Q: What chemical problem does this site on ribosomal protein L7Ae from Pseudobutyrivibrio pose?

A: It combines acidic side chains and exposed loop backbone with a lysine and an aromatic patch. A binder must replace the water around the polar groups with suitable partners while covering the rings. Every structure and binding effect here is computed from modelled interfaces, not measured.

Q: The target sequence is: MAVDKGLNMISMAMKAGRLVSGEFACEQAIKDGVGELCIVATDASDNTKKSFSNSCEFYDVKYVEYGTKESLGHAIGKEYRASIVVCDENLSLSILDKILK

The starting minibinder, 92 residues long, is: MEELVREVERRLKKQARAAKKIEDDEEKAREVKQGLVNVFTGQASKREMKEILAKIKDSVSKAFREAAKESPAAREVAEAFEELLREYEEAR

Predicted complex (target, then binder):
């Protein structure tokens, strides 16, 4: 459980107030330039993945698929979350580094 | 204040980069223009935003002028930016 360094950093970003979650908030963060890294659960629907991937490409937000809806949700104190957006450049780079190994 | 200035500059430059990619997609042009409005109205009072814009005007205006060269839709976004900028410069 505590072995996943990427999820641990996501939890820290949430506690620092540098993360949004939920489809609407994530899309707004991407479109408004607030978002730096979008993470979509690997078990999210194909429509969800395509929608966020396309938006991130258009608005120059980093995009990865990682974790599950359960693991992403738990990392930020929720039951399930298909998507999150990290809103801090330094935190986003650190999280991406841990996710990409 | 300096943190907010950097954030507004970053967000506006992201919209300029997005504008360069619109091509002939009118829906995307409308979407990017809405993003501009959201930056101008979202984080600060008009008075504060006027002060911020004065500090970053040259840099951001250059980014939108360069984006305007890419397509007519990008030019529409750049014109929307300039219109918003004038509105805030004239605000009391």
């Amino acid at each position: 459980m505590a072995v996943d360094k990427g999820l641990n950093m996501i939890s820290m970003a949430m506690k620092a107030g540098r993360l949004v979650s939920g489809e609407f908030a994530c899309e707004q963060a991407i479109k408004d330039g607030v978002g730096e890294l979008c993470i979509v659960a690997t078990d999210a629907s194909d429509n969800t993945k395509k929608s966020f991937s396309n938006s991130c490409e258009f608005y120059d937000v980093k995009y990865v698929e990682y974790g599950t809806k359960e693991s992403l949700g738990h990392a930020i104190g929720k039951e399930y979350r298909a998507s999150i957006v990290v809103c801090d450049e330094n935190l986003s780079l650190s999280i991406l580094d841990k996710i990409l190994k | 204040m300096e943190e907010l200035v950097r954030e507004v500059e970053r967000r506006l430059k992201k919209q300029a980069r997005a504008a360069k990619k619109i091509e002939d997609d009118e829906e995307k042009a409308r979407e990017v223009k809405q993003g501009l409005v959201n930056v101008f109205t979202g984080q600060a009072s008009k008075r504060e935003m006027k002060e911020i814009l004065a500090k970053i005007k040259d840099s951001v205006s250059k980014a939108f002028r360069e984006a305007a060269k890419e397509s007519p839709a990008a030019r529409e976004v750049a014109e929307a930016f300039e219109e918003l900028l004038r509105e805030y410069e004239e605000a009391r």

How do they meet?

A: In the model, the binder's first helix lays arginines and lysines along the target's Asp32 to Glu36 stretch and near its Asp60. The second helix faces target Lys31 and Asp32, and both touch target Phe58 and Tyr59. Each candidate is compared with the reference, the best design so far.

Q: How does the binder substitution Ile22Gln alter the predicted interaction?

A: It greatly diminishes it. Ile22, on the first helix, only grazes target Phe58, yet with glutamine the model finds no reliable binding arrangement. So light a contact does not explain the loss; isoleucine may help pack the binder itself.

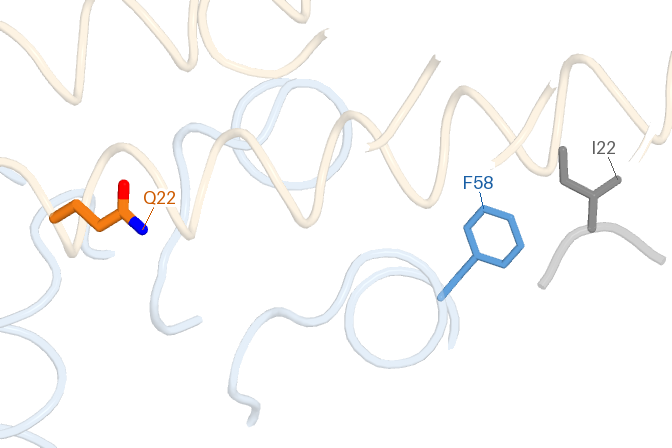
Ile22Gln overlaid on the reference pose near target Phe58, with the old side chain gray, the new one orange and target residues blue. Throughout, dashed lines are the polar contacts of just the one model drawn; the discussion ignores those that don't recur across predictions.

Q: Is Arg17Met + Lys28Gln + Glu31Gln predicted to strengthen or weaken binding?

A: To weaken it sharply. Binder Arg17, on the first helix, pairs with target Asp60. On the second, Lys28 rests against target Phe58, while Glu31 forms a salt bridge with target Lys31 and a hydrogen bond with target Tyr59. All three become neutral and no dependable pose remains, but their effects cannot be separated.

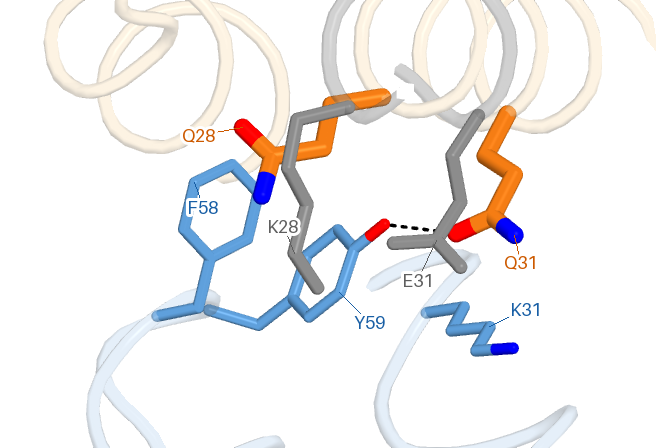
Glu31Gln and Lys28Gln with target Lys31, Phe58 and Tyr59.

Q: Should I expect Arg17His to leave binding intact or change it?

A: Expect a large change for the worse. Histidine is shorter than arginine and mostly uncharged, so it probably cannot keep the salt bridge to target Asp60. The binder's placement becomes uncertain.

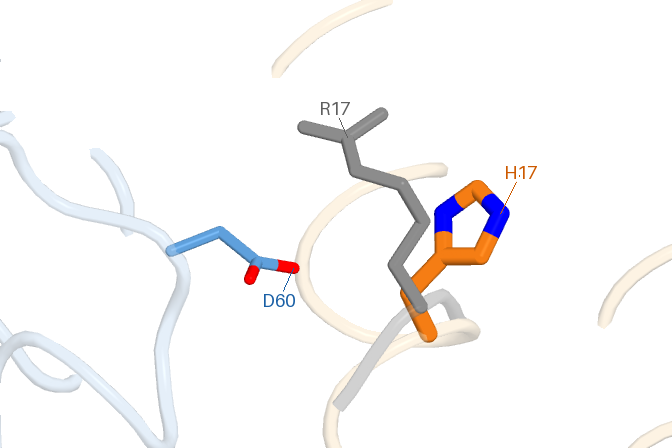
Arg17His beside target Asp60.

Q: Would Glu31Thr make the binder bind any differently from the reference?

A: Yes, more weakly in the prediction, and without a settled pose. Short, neutral threonine seems to lack both the charge for target Lys31 and the reach for target Tyr59.

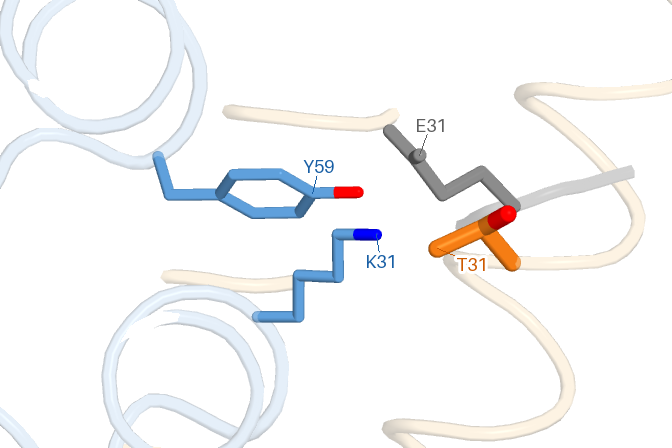
Glu31Thr with target Lys31 and Tyr59.

Q: Briefly, how does Arg10Glu + Ile22Thr + Lys28Phe change predicted binding?

A: It erodes it severely. Binder Arg10, on the first helix, pairs with target Glu36 and hydrogen-bonds to the backbone of target Gly33, so glutamate there would set acid against acid. The other substitutions reshape the surface beside target Phe58. Any could contribute, and no trustworthy complex emerges.

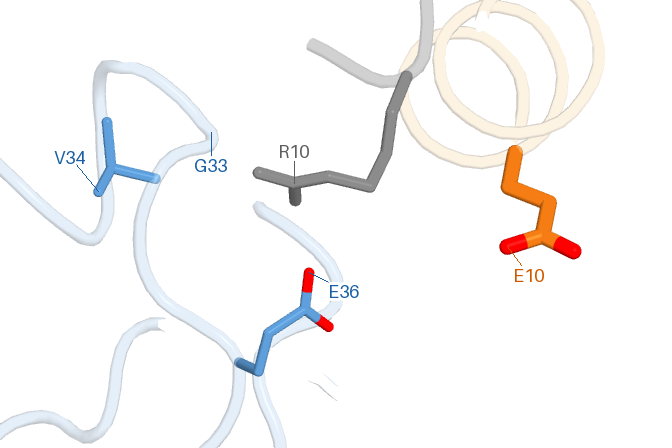
Arg10Glu overlaid on the reference pose, with target Gly33, Val34 and Glu36.

Q: Imagine a version differing from the reference only by Arg11Val + Lys14Arg + Asn38Lys. How would its affinity compare?

A: Predicted affinity is much lower. On the binder's first helix, Arg11 hydrogen-bonds to the target's Asp32 backbone and covers its Gly33 and Val34, while Lys14 engages the target's Gly35 backbone and Glu36. Asn38, on the second helix, hydrogen-bonds to target Asp32. Valine's side chain cannot donate a hydrogen bond, but with no clear pose, the cause stays open.

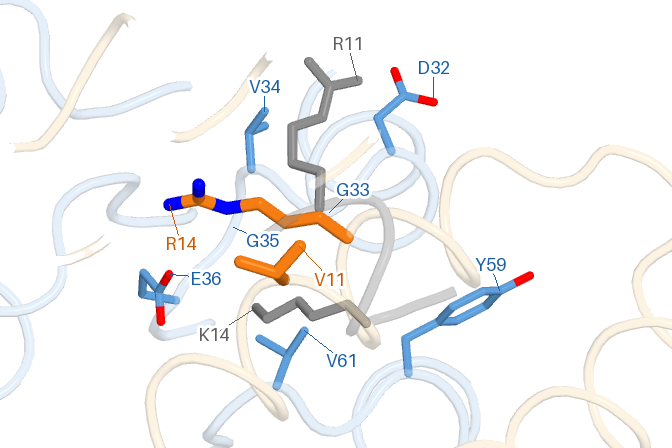
Lys14Arg and Arg11Val with target Asp32 through Glu36, Tyr59 and Val61.

Q: How does Glu31Gln alone alter the modelled interaction?

A: It diminishes it, and the docking is uncertain. Glutamine keeps glutamate's length and can still hydrogen-bond, but has no charge. Together with the threonine result, this suggests that the salt bridge to target Lys31 matters.

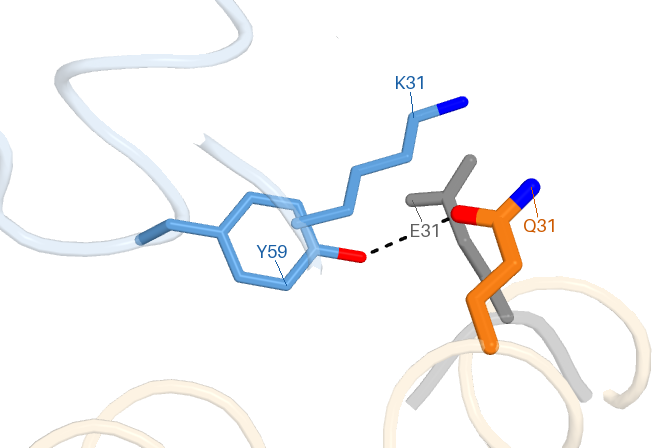
Glu31Gln with target Lys31 and Tyr59.

Q: Is Lys14Thr + Arg17Tyr + Ala18Met predicted to strengthen or weaken binding?

A: To weaken it greatly, leaving no credible pose. The binder gives up positive charges facing target Glu36 and Asp60. Its Ala18, also on the first helix, fits against target Phe58 and Tyr59, where methionine may be too bulky.

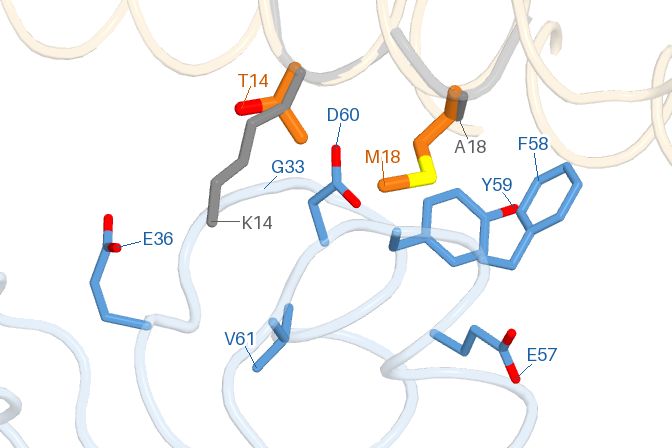
Lys14Thr and Ala18Met overlaid on the reference pose, with target Gly33, Glu36 and Glu57 through Val61.

Q: Should I expect Arg11Ala + Arg17Leu + Glu31Gln to change binding?

A: Yes, expect it to be far worse. The new side chains cannot reproduce the hydrogen bond to the target's Asp32 backbone or the salt bridges to its Asp60 and Lys31, and the model cannot place the binder firmly. Glu31Gln costs less alone, so the arginine replacements probably add to the loss.

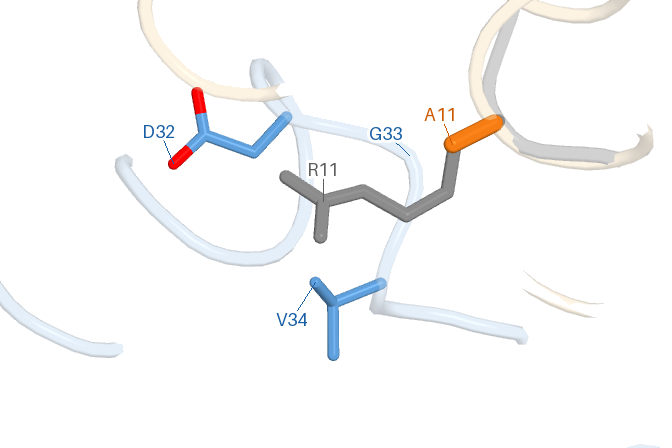
Arg11Ala overlaid on the reference pose, with target Asp32, Gly33 and Val34.

Q: Would Arg11Leu + Arg17Tyr + Asn38Ser bind any differently from the reference?

A: Yes, much more weakly by prediction, with no stable placement. Leucine and tyrosine offer bulk without charge to an acidic surface, and serine may fall short of target Asp32. None is tested alone.

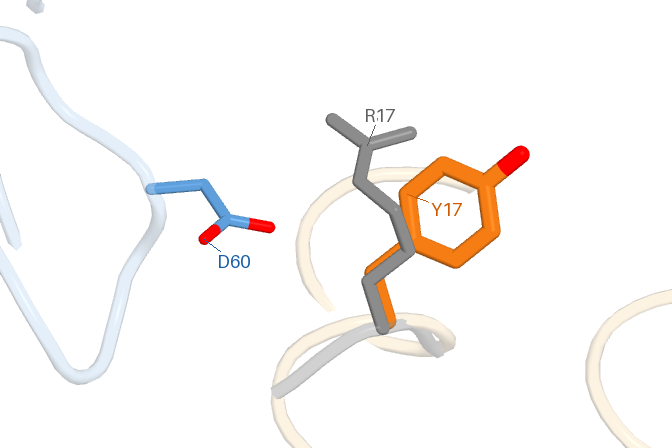
Arg17Tyr overlaid on the reference pose beside target Asp60.

Q: Briefly, how does Gly35Ser change predicted binding?

A: It boosts it greatly, and this candidate becomes the reference. Binder Gly35, on the second helix, only brushes target Lys31 and Asp32. Serine adds a hydrogen bond to the backbone of target Lys31. Its small hydroxyl appears to suit the gap, and replacing flexible glycine may also steady the helix.

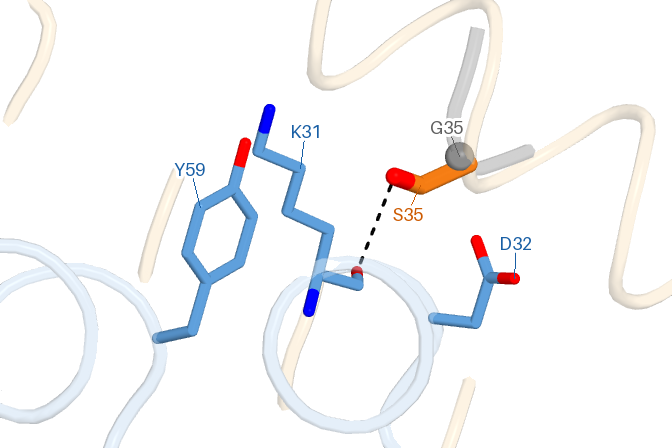
Gly35Ser with target Lys31, Asp32 and Tyr59.

Q: Imagine the new reference with only Arg11Gln added. How would its affinity compare?

A: Predicted affinity is far lower. Glutamine still lies against target Gly33 but loses the hydrogen bond to the target's Asp32 backbone. Arginine's length and positive charge may both count beside this acidic stretch.

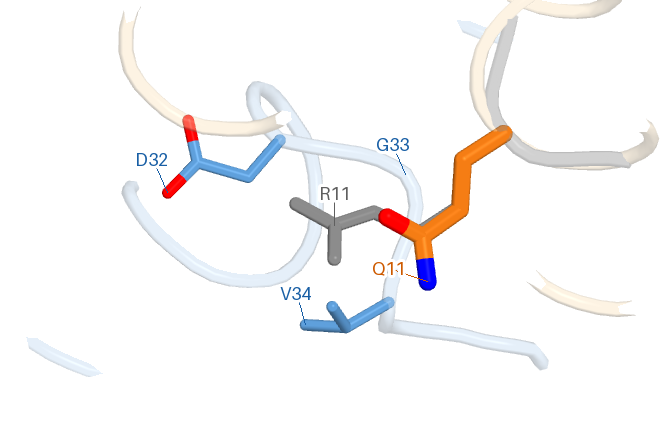
Arg11Gln with target Asp32, Gly33 and Val34.

Q: How does Arg11Ser + Ile22Tyr + Ser35Trp alter the predicted interaction?

A: It diminishes it drastically, with no convincing pose. Serine at binder position 11 lacks arginine's reach and charge, and tyrosine adds bulk near target Phe58. Tryptophan replaces the hydroxyl bonded to target Lys31 and may not fit. Their individual costs are unknown.

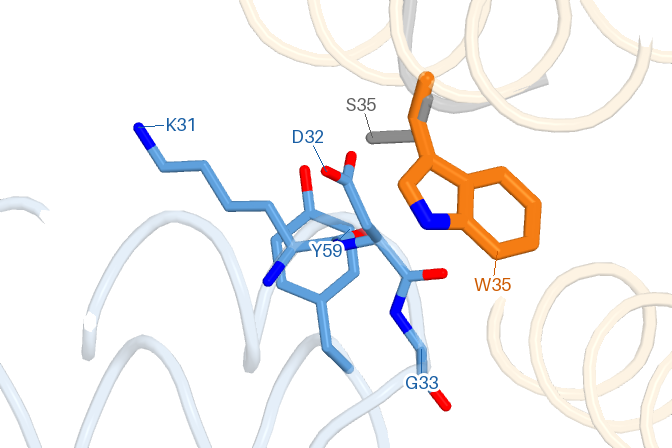
Ser35Trp overlaid on the reference pose, with target Lys31, Asp32, Gly33 and Tyr59.

Q: Is Arg10Ser + Lys14Tyr + Glu31His predicted to strengthen or weaken binding?

A: To weaken it greatly. Binder Arg10 and Lys14 both pair with target Glu36, and binder Glu31 with target Lys31. Removing these complementary charges from both helices plausibly explains why the model no longer settles on a complex.

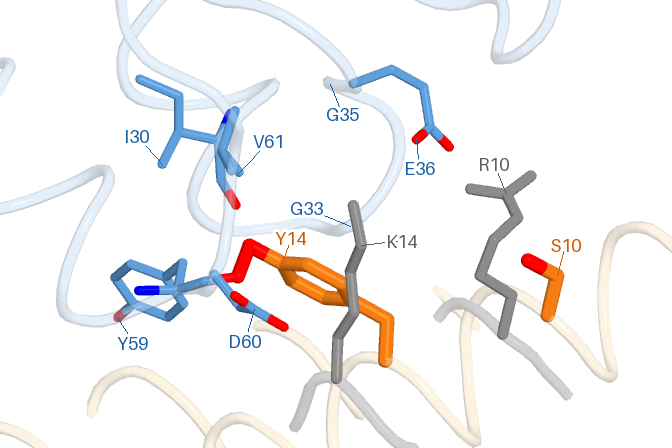
Lys14Tyr and Arg10Ser with target Ile30, Gly33, Gly35, Glu36 and Tyr59 through Val61.

Q: Should I expect Gln15Tyr + Arg17Glu + Glu31Val to leave binding intact?

A: No, expect a steep decline. In the reference, Gln15 on the binder's first helix hydrogen-bonds to the target's Lys31 backbone, which tyrosine may not manage. Glutamate would repel target Asp60, and valine cannot pair with target Lys31. These are inferences, since the pose is unresolved.

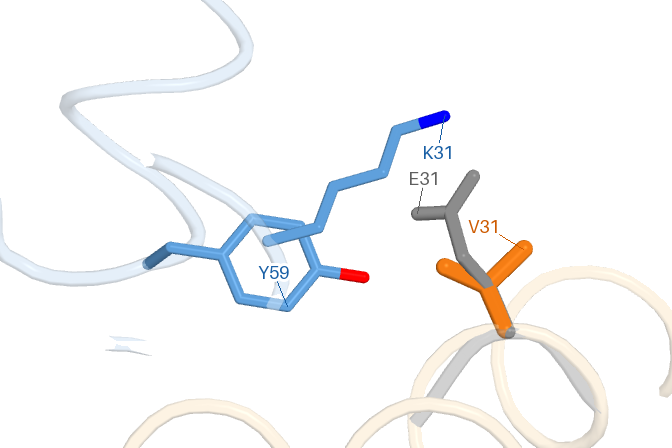
Glu31Val overlaid on the reference pose, with target Lys31 and Tyr59.

Q: Would Arg11Glu bind any differently from the reference?

A: Yes, far more weakly in the model, which yields no reliable arrangement. Glutamate cannot donate a hydrogen bond to the target's Asp32 backbone, and its negative charge is probably unwelcome there.

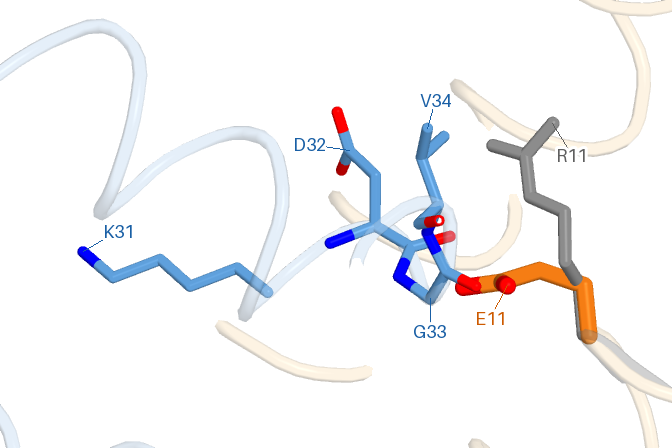
Arg11Glu overlaid on the reference pose, with target Lys31 through Val34.

Q: Briefly, how does Glu3Arg + Glu7Gln + Gly42Ser change predicted binding?

A: It boosts it, and all three substitutions enter the reference. None of the original residues holds a lasting target contact. Arg3, early in the first helix, now pairs with target Asp88, despite the like charge of target Arg18 nearby. Gln7, on the same helix, and Ser42, on the second, still make no persistent contact. Binder Arg6 gains a salt bridge to target Glu89, and binder Lys14 now touches target Gly33 and hydrogen-bonds to its backbone. A more positive helix plausibly suits this surface, but no single substitution can take the credit.

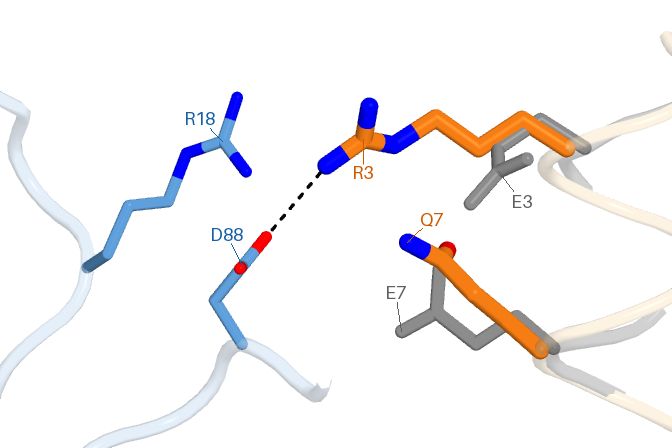
Glu3Arg and Glu7Gln with target Arg18 and Asp88.

Q: Imagine this reference changed only by Arg11Gln + Ala18Ser + Lys28Met. How would its affinity compare?

A: Predicted affinity is much lower, although most contacts survive. This time Gln11 keeps the hydrogen bond to the target's Asp32 backbone, and Met28 still touches target Phe58. Ser18 adds a hydrogen bond to that phenylalanine's backbone, but both it and binder Glu31 stop packing against target Tyr59. The contacts hardly explain so large a drop; lost positive charge may contribute, consistent with Arg11Gln alone.

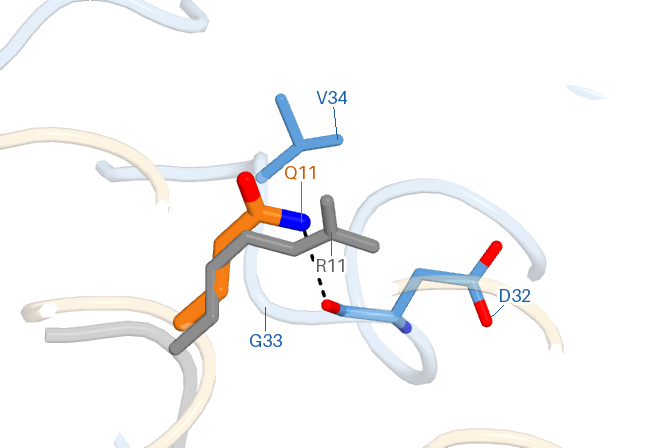
Arg11Gln with target Asp32, Gly33 and Val34.

Q: How does Arg3Gln + Lys14Met + Ala18Gly alter the predicted interaction?

A: It diminishes it heavily, leaving the pose in doubt. The binder loses the charges facing target Asp88 and Glu36, along with the amine that bonds to the target's Gly33 and Gly35 backbone. Glycine removes the methyl against target Phe58 and Tyr59 and may loosen the helix. The shares cannot be separated.

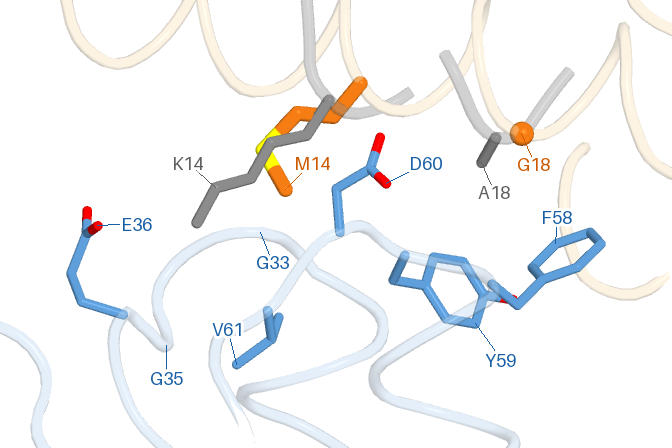
Lys14Met and Ala18Gly with target Gly33, Gly35, Glu36 and Phe58 through Val61.

Q: Which design is best overall?

A: The one carrying Gly35Ser and Glu3Arg + Glu7Gln + Gly42Ser. It is predicted to bind far better than the start, through a confidently modelled interface.

Its sequence is: MERLVRQVERRLKKQARAAKKIEDDEEKAREVKQSLVNVFTSQASKREMKEILAKIKDSVSKAFREAAKESPAAREVAEAFEELLREYEEAR

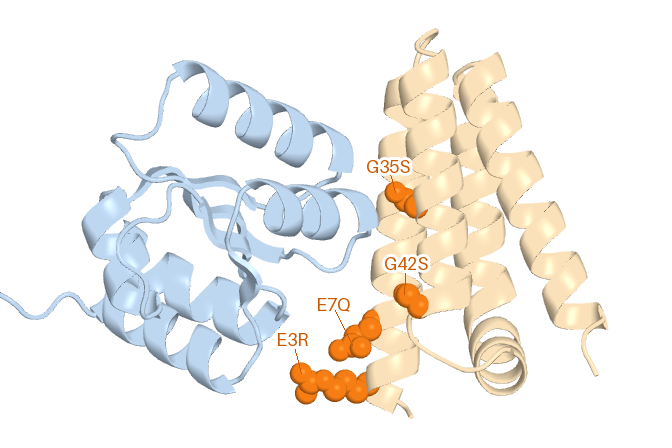
The whole final complex, with the target pale blue, the binder pale orange and side chains that differ from the start as orange spheres.

Q: What does this target want from a binder?

A: The predictions favor long, positive side chains along the first helix. Single substitutions support Arg11 at the target's Asp32 backbone and Arg17 at its Asp60. Support is less direct for binder Arg10 and Lys14 at target Glu36, and for binder Arg3 and Arg6 at target Asp88 and Glu89.

On the second helix, they favor negative Glu31 against target Lys31 and Tyr59, and a small hydrogen-bond donor, Ser35, at that lysine's backbone. The best model also keeps binder Gln15 and Asn38 bonded to target Lys31 and Asp32, with binder Ala18, Lys21, Lys28 and Val32 around target Phe58.

They argue against neutralizing or reversing the binder's paired charges, and against making Ile22 polar, however light its contact. Bulk at binder positions 18 and 35 also looks risky, though it appears only alongside other substitutions.